Binder variants against a Halobacterial output domain-containing protein

The target was a Halobacterial output domain-containing protein from Natrialbaceae, possibly a single domain of it.

Target sequence: MQSTHSISLTVVEEIAKQEGVSPEELRPPLHYVIDTDALDSLFQSVDGERVPSTVKFTYNDYMVSIDETGDVNVVDHTSVTEADKTVV

Starting minibinder sequence: SVRRLLRALRRARRRFDRATRRGERIPPSTYREGFITLYTYQDEDGNLVVRLEAGDEMVEFTLEPNTARKFRFVLRDVRDRARRAARAAARAQ

Modelled complex:
């Protein structure tokens, strides 16, 4: 079955996994943070060939990275900037 | 303004396209307006990097040469972020 899976859906699914929630429960909706149509278009194949691109952006306390193959990596941004937390 | 920010980004893209055709590299460029900083530069592999920072928020796009259609989407994202930042700054006033 041909998947209609988009890069933006993959991003939502990866963030939701880190949050421990379903994609539908994720707040704010991804499109509030980044143009999901633009994101999907950046990674869409043209004439059977994907045009390489990379994107990195912040979402809540996460850094989201998408490499040229469309692999999504989500890292908890607060774990690397927790200096203020240790003061409490 | 958002209009001036987008003009700066389009200019950087035109410089990148020209330099790429000539086998040359572009110098980095920085544009600031309010809480928004736009960086445009070329990485070691010759890709155009567009980075926007607005407070603690950041987005970065890396585009290979000859990806003109994808630049339109970058412009749209930068515009939308700049509009959000402008609204947030207005509320803080």
């Amino acid at each position: 079955m041909q998947s209609t899976h988009s890069i933006s859906l993959t991003v939502v699914e990866e963030i939701a996994k880190q949050e421990g929630v379903s994609p539908e429960e994720l707040r704010p909706p991804l499109h509030y943070v980044i143009d999901t149509d633009a994101l999907d278009s950046l990674f869409q194949s043209v004439d059977g060939e994907r045009v390489p691109s990379t994107v990195k952006f912040t979402y809540n306390d996460y850094m989201v990275s998408i490499d040229e193959t469309g692999d999504v990596n989500v890292v908890d941004h607060t774990s690397v900037t927790e200096a203020d937390k240790t003061v409490v | 303004s958002v209009r001036r920010l987008l003009r700066a980004l389009r200019r950087a893209r035109r410089r990148f396209d020209r330099a790429t055709r000539r086998g040359e590299r572009i110098p980095p460029s920085t544009y600031r307006e309010g809480f928004i900083t736009l960086y445009t530069y070329q990485d070691e592999d010759g890709n155009l990097v567009v980075r926007l920072e607005a407070g603690d928020e950041m987005v970065e796009f890396t585009l290979e040469p000859n990806t003109a259609r994808k630049f339109r989407f970058v412009l749209r994202d930068v515009r939308d972020r700049a509009r959000r930042a402008a609204r947030a700054a207005a509320r803080a006033q």

Every structure and every effect on binding described here came from a computer model's assessment of the interface, and none was measured.

Trial 1. The mutation L63V, in the binder's strand 4, was predicted to be tolerated. L63 had only grazed target L42 and S53, and the shorter valine held no steady contact, so there was probably little to lose. The starting design remained the running best.

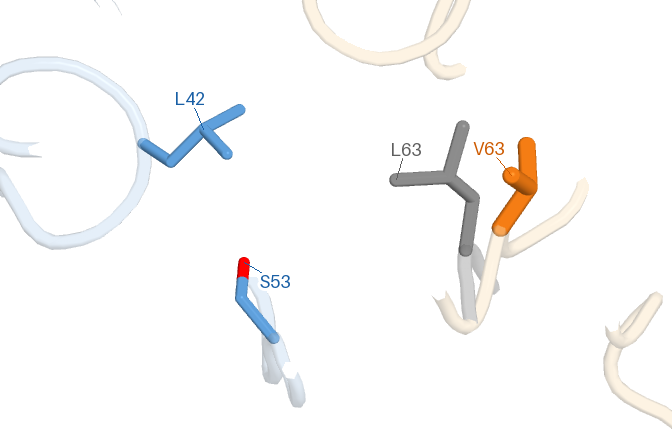
Binder mutation L63V, with the old side chain in gray, the new one in orange, and target L42 and S53 in blue. The close-ups each come from a single predicted structure, whose polar contacts are dashed; only those that persist from model to model count as bonds in the text.

Trial 2. Together, F61L in strand 4 and R76K in helix 2 left predicted binding about the same. Leucine retained the phenylalanine's packing against target V55 but not L42, while lysine preserved the salt bridge to target D35. Each mutation conserved its position's chemical character, which may explain the tolerance. Neither was carried forward.

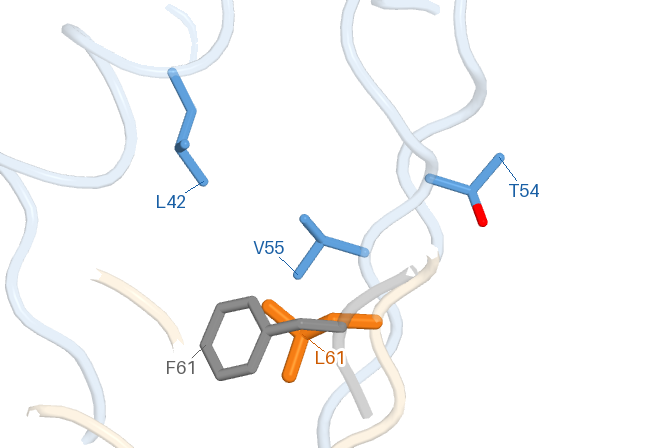
Binder mutation F61L with target L42, T54 and V55.

Trial 3. With E60W in strand 4, the design was about as likely to bind, by the model. This position paired with target K56 through backbone hydrogen bonding, which either side chain allowed. Tryptophan added packing against K56, but binder M58 lost its own with target K56 and M63, perhaps an even exchange. The running best was unchanged.

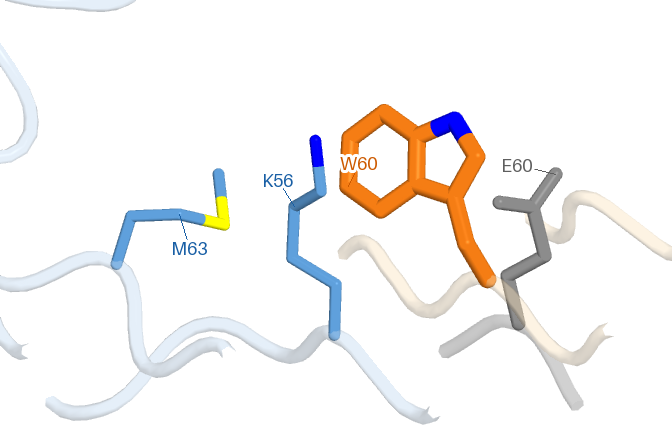
Binder mutation E60W with target K56 and M63.

Trial 4. V59W, in strand 4, was predicted to be severely damaging. Valine had rested against target F57, whereas the tryptophan variant could not be placed on the target with confidence. A bulky ring may not fit between neighbors whose backbones pair with the target, though there was no reliable structure to show this. V59 stayed.

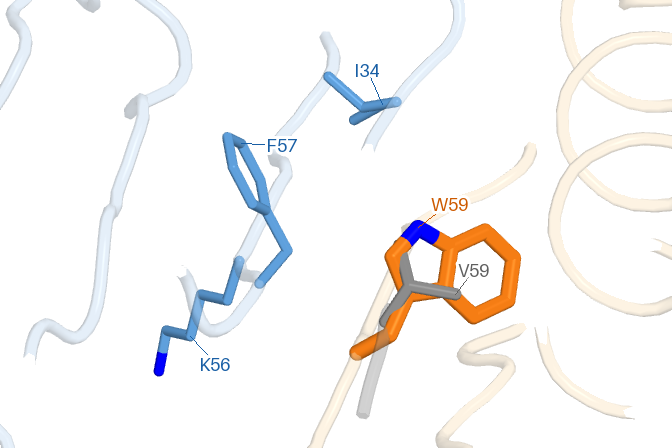
Binder mutation V59W with target I34, K56 and F57.

Trial 5. The strand 4 mutation E57M was level with the running best by the score. Glutamate and methionine alike only brushed target T58, suggesting that this position lay too far out for a hydrophobic side chain to help. The mutation was not kept.

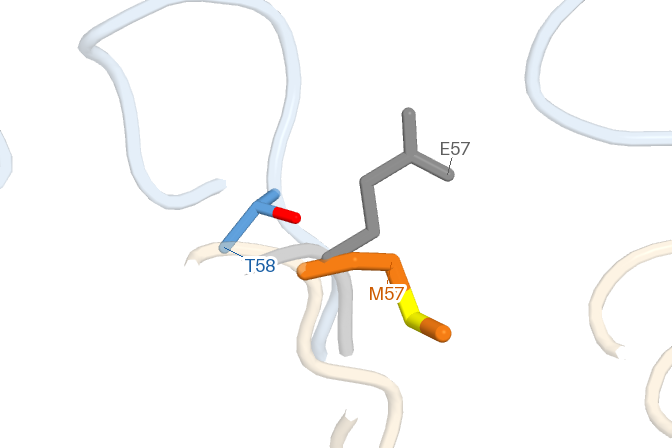
Binder mutation E57M with target T58.

Trial 6. L63Y, in strand 4, was predicted to impair binding. Leucine's faint contact with target L42 and S53 disappeared, and binder F73 traded target S41 for L39 and L42. Valine had given up the same faint contact harmlessly, so tyrosine's bulk may have been the difficulty, although the contacts did not settle it. L63 was retained.

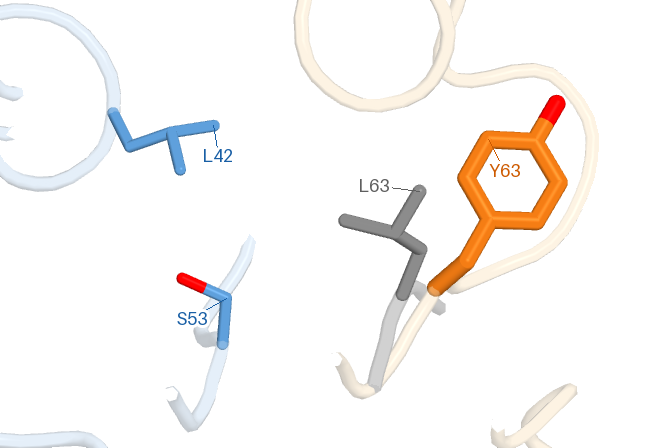
Binder mutation L63Y with target L42 and S53.

Trial 7. Combining E57I and V59R in strand 4 made the design far less likely to bind, by the model. No dependable binding arrangement emerged. The mutations were not separated, but V59R was the likelier cause, since it put a long, charged side chain where valine had met target F57, while position 57 had already accepted methionine. Both were dropped.

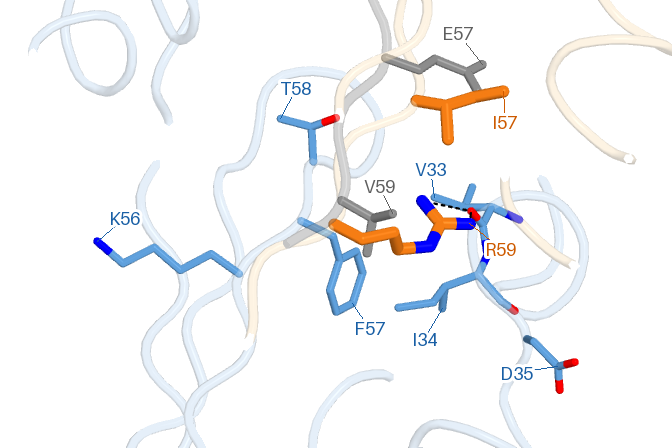
Binder mutations V59R and E57I with target V33, I34, D35, K56, F57 and T58.

Trial 8. In helix 2, R76H was predicted to be tolerated. Arginine's salt bridge to target D35 gave way to a glancing contact, so that ion pair appeared dispensable in this design. The starting sequence was still the running best.

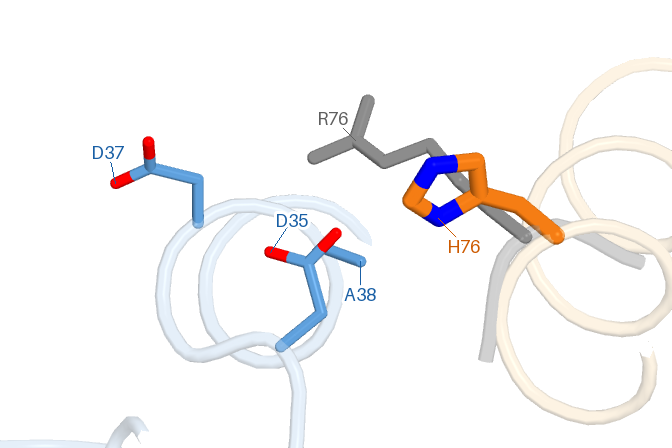
Binder mutation R76H with target D35, D37 and A38.

Trial 9. E64P, in the loop after strand 4, and D80R, in helix 2, were together predicted to be advantageous. Proline lay against target P52, as glutamate had, and may have stiffened the loop. D80 had placed a negative charge beside target D35; arginine instead packed against D35 and hydrogen-bonded to the backbone of target H31 and I34. Relief of charge repulsion was a plausible reason for the gain, but neither mutation was tested alone. The double mutant became the running best.

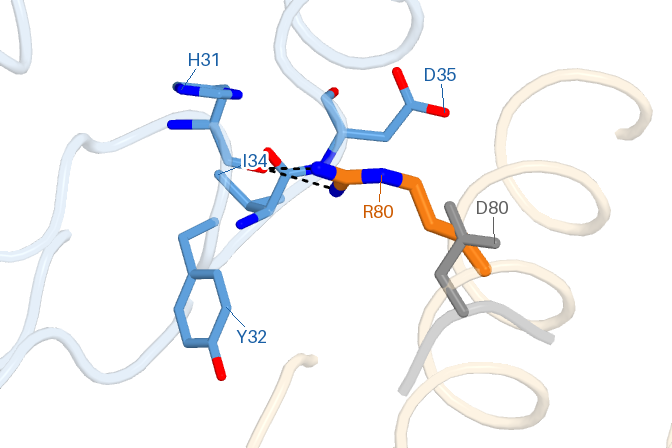
Binder mutation D80R with target H31, Y32, I34 and D35.

Trial 10. R80L, in helix 2, was superior by the score. Leucine gave up arginine's hydrogen bonds to the target backbone but still packed against target D35. Elsewhere, binder P64 gained contact with target R50, and binder R69 with target E49. Position 80 thus seemed to need no positive charge, and nonpolar packing may have suited it better. L80 joined P64 in the running best.

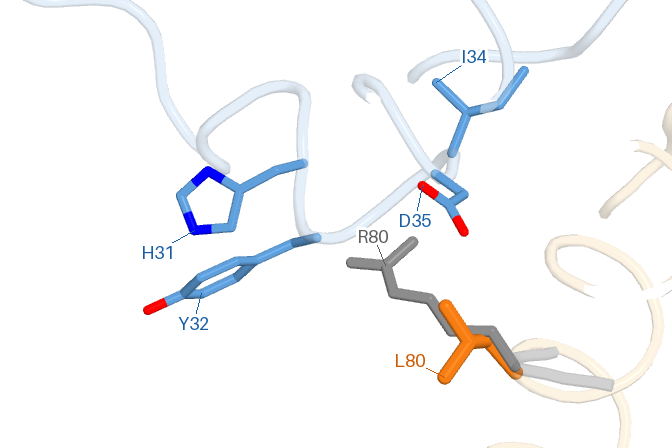
Binder mutation R80L with target H31, Y32, I34 and D35.

Trial 11. T62I, in strand 4, was predicted to impair binding greatly. Threonine had paired its backbone with target S53 and T54, packed against both, and made a further hydrogen bond to T54. Isoleucine kept only the backbone pairing and packing with T54, and nearby contacts with target E49, R50 and P52 were lost. Both side chains are beta-branched, so the missing hydroxyl was a likely cause. T62 stayed.

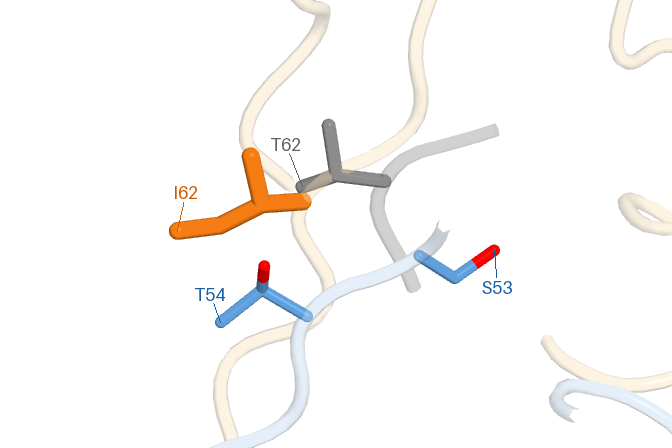
Binder mutation T62I with target S53 and T54.

Trial 12. The loop mutation N66G made no clear difference by the score. Backbone hydrogen bonding with target R50 survived, consistent with an interaction that required no side chain. The running best kept its asparagine.

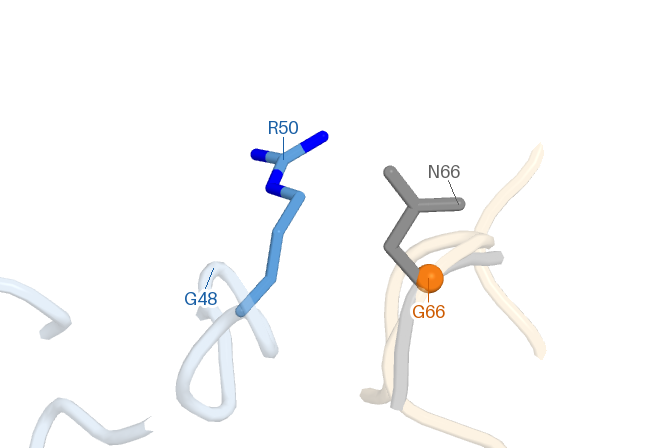
Binder mutation N66G with target G48 and R50.

Trial 13. The pairing of L63R in strand 4 with R81I in helix 2 was far inferior by the score. L63 had by then been packing against target P52, whereas arginine only skimmed target L42 and S53. Isoleucine lost R81's hydrogen bond to the backbone of target V33. The binder also shifted, parting its F61 from target V55 and its T62 from target S53. A large, charged residue at 63 may have disturbed the strand, but the blame could not be assigned to one mutation. Neither was kept.

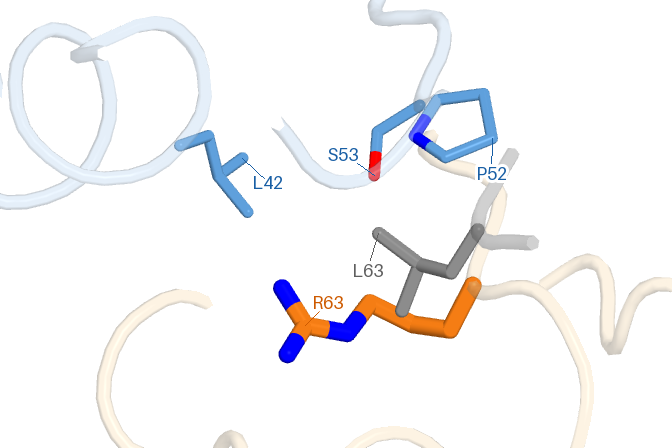
Binder mutation L63R with target L42, P52 and S53.

Trial 14. R81A, in helix 2, was predicted to improve binding. Alanine lost the hydrogen bond to the backbone of target V33 and made no lasting target contact itself. However, binder M58 gained packing against target K56 and F57, and binder R76 against target D35. Removing a long side chain may have let the helix and strand settle more closely onto the target. A81 entered the running best.

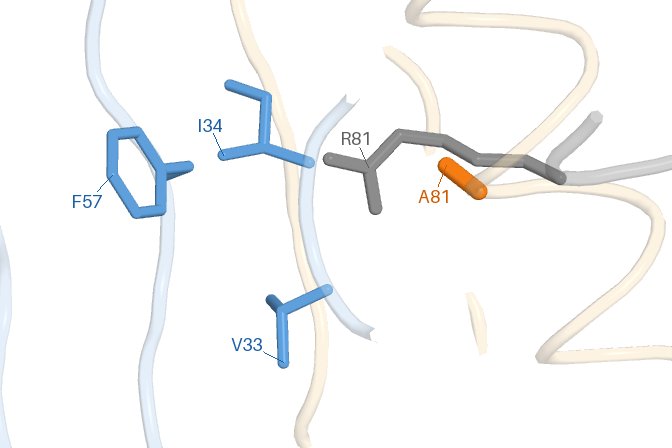
Binder mutation R81A with target V33, I34 and F57.

Trial 15. With V59D in strand 4, binding was much less likely, by the model. Aspartate still lay against target F57, but binder M58 lost contact with that ring and binder T62 came away from target S53. Burying a charge beside a hydrophobic residue is generally costly. Taken with the tryptophan and arginine variants, this suggested that position 59 needed to be both compact and nonpolar. The mutation was discarded.

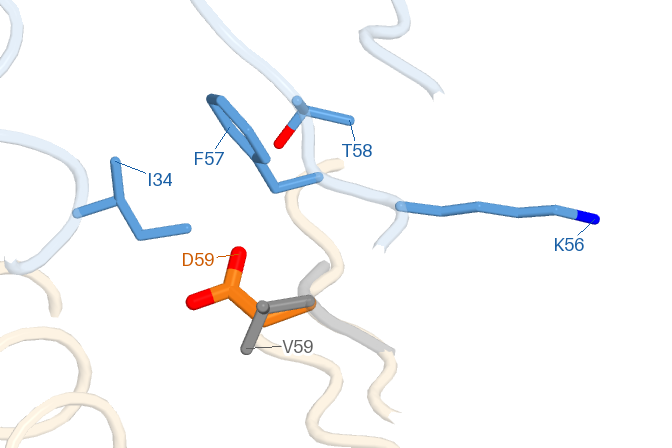
Binder mutation V59D with target I34, K56, F57 and T58.

Trial 16. R76T, in helix 2, was predicted to be highly damaging. Threonine packed against target D35 and A38, as arginine had, but formed no salt bridge to D35. That loss alone was an incomplete explanation, because histidine had also lacked the bridge and was tolerated in the starting design. The bridge may have mattered more after the changes at 80 and 81, or beta-branched threonine may have suited the helix poorly. R76 was retained.

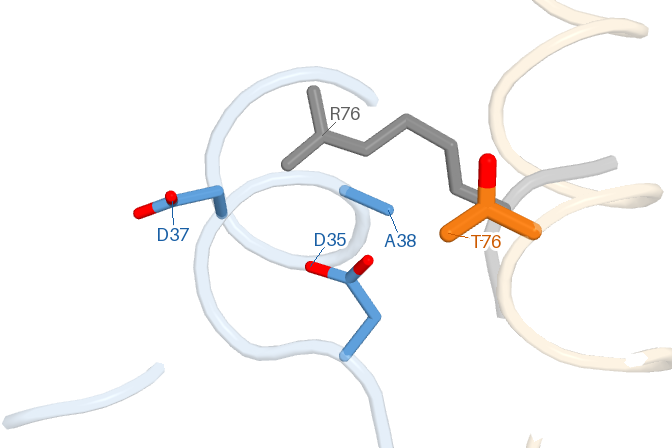
Binder mutation R76T with target D35, D37 and A38.

Trial 17. A variant carrying T62H in strand 4 and P64T in the loop was markedly inferior by the score. Of T62's contacts, histidine kept only the backbone pairing with target T54. Threonine at 64 touched target P52 but no longer R50, and binder N66 and T67 also let go of R50. The result echoed T62I, although removing the proline could have contributed too. The running best stood.

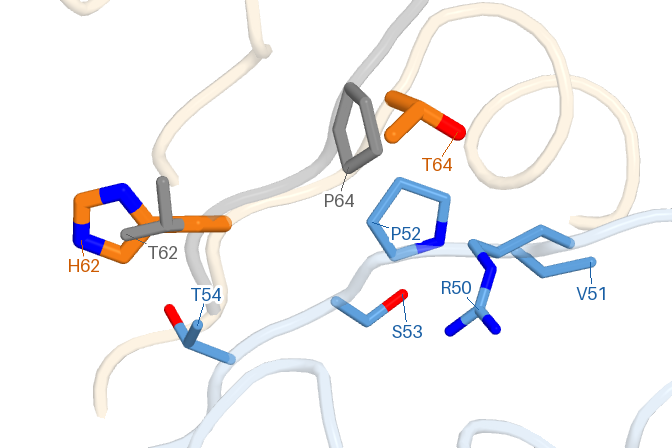
Binder mutations T62H and P64T with target R50, V51, P52, S53 and T54.

Trial 18. R69V, early in helix 2, was predicted to be neutral. Valine still packed against target E49, though the hydrogen bond from the binder's backbone to that residue was lost. Arginine had formed no salt bridge there, which may be why its charge was not missed. The mutation was not adopted.

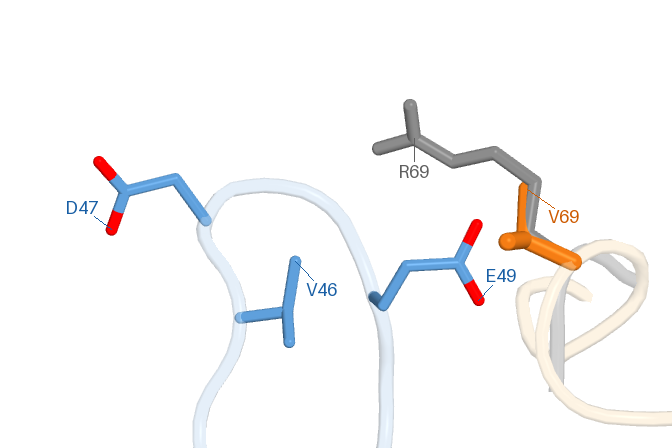
Binder mutation R69V with target V46, D47 and E49.

The best design overall came from trial 14 and differed from the start by E64P, D80L and R81A. It was far superior to the start by the score, and its interface was predicted with confidence.

Final sequence: SVRRLLRALRRARRRFDRATRRGERIPPSTYREGFITLYTYQDEDGNLVVRLEAGDEMVEFTLPPNTARKFRFVLRDVRLAARRAARAAARAQ

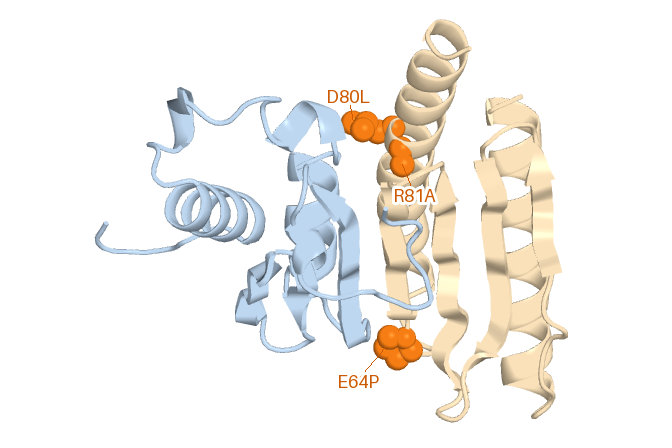
The whole final complex, with the target in pale blue, the binder in pale orange, and the side chains that differ from the start as orange spheres.

The predictions favored a binder whose strand 4 paired with the target's strand from S53 to T58, through the backbones of binder M58, E60 and T62. Along it, they preferred a compact, nonpolar side chain at binder position 59, against target F57, and threonine at 62, hydrogen-bonded to target T54. A hydrophobic residue at 61, either phenylalanine or leucine, covered target V55. The binder's loop followed target G48 to P52, with proline at 64 in the favored designs, though its separate contribution was unknown.

On helix 2, binder K70, F73 and V74, none of which was varied, packed around target L42. Near target V33 to D35, the predictions favored keeping arginine at binder position 76, with nonpolar leucine at 80 and small alanine at 81. Binder positions 57, 60, 66 and 69 each accepted a quite different side chain. The predictions argued against bulk or charge at 59, replacing threonine at 62, tyrosine at 63 and threonine at 76. Less certainly, because the evidence came from paired mutations, they also disfavored arginine at 63 and an acidic residue at 80, beside target D35.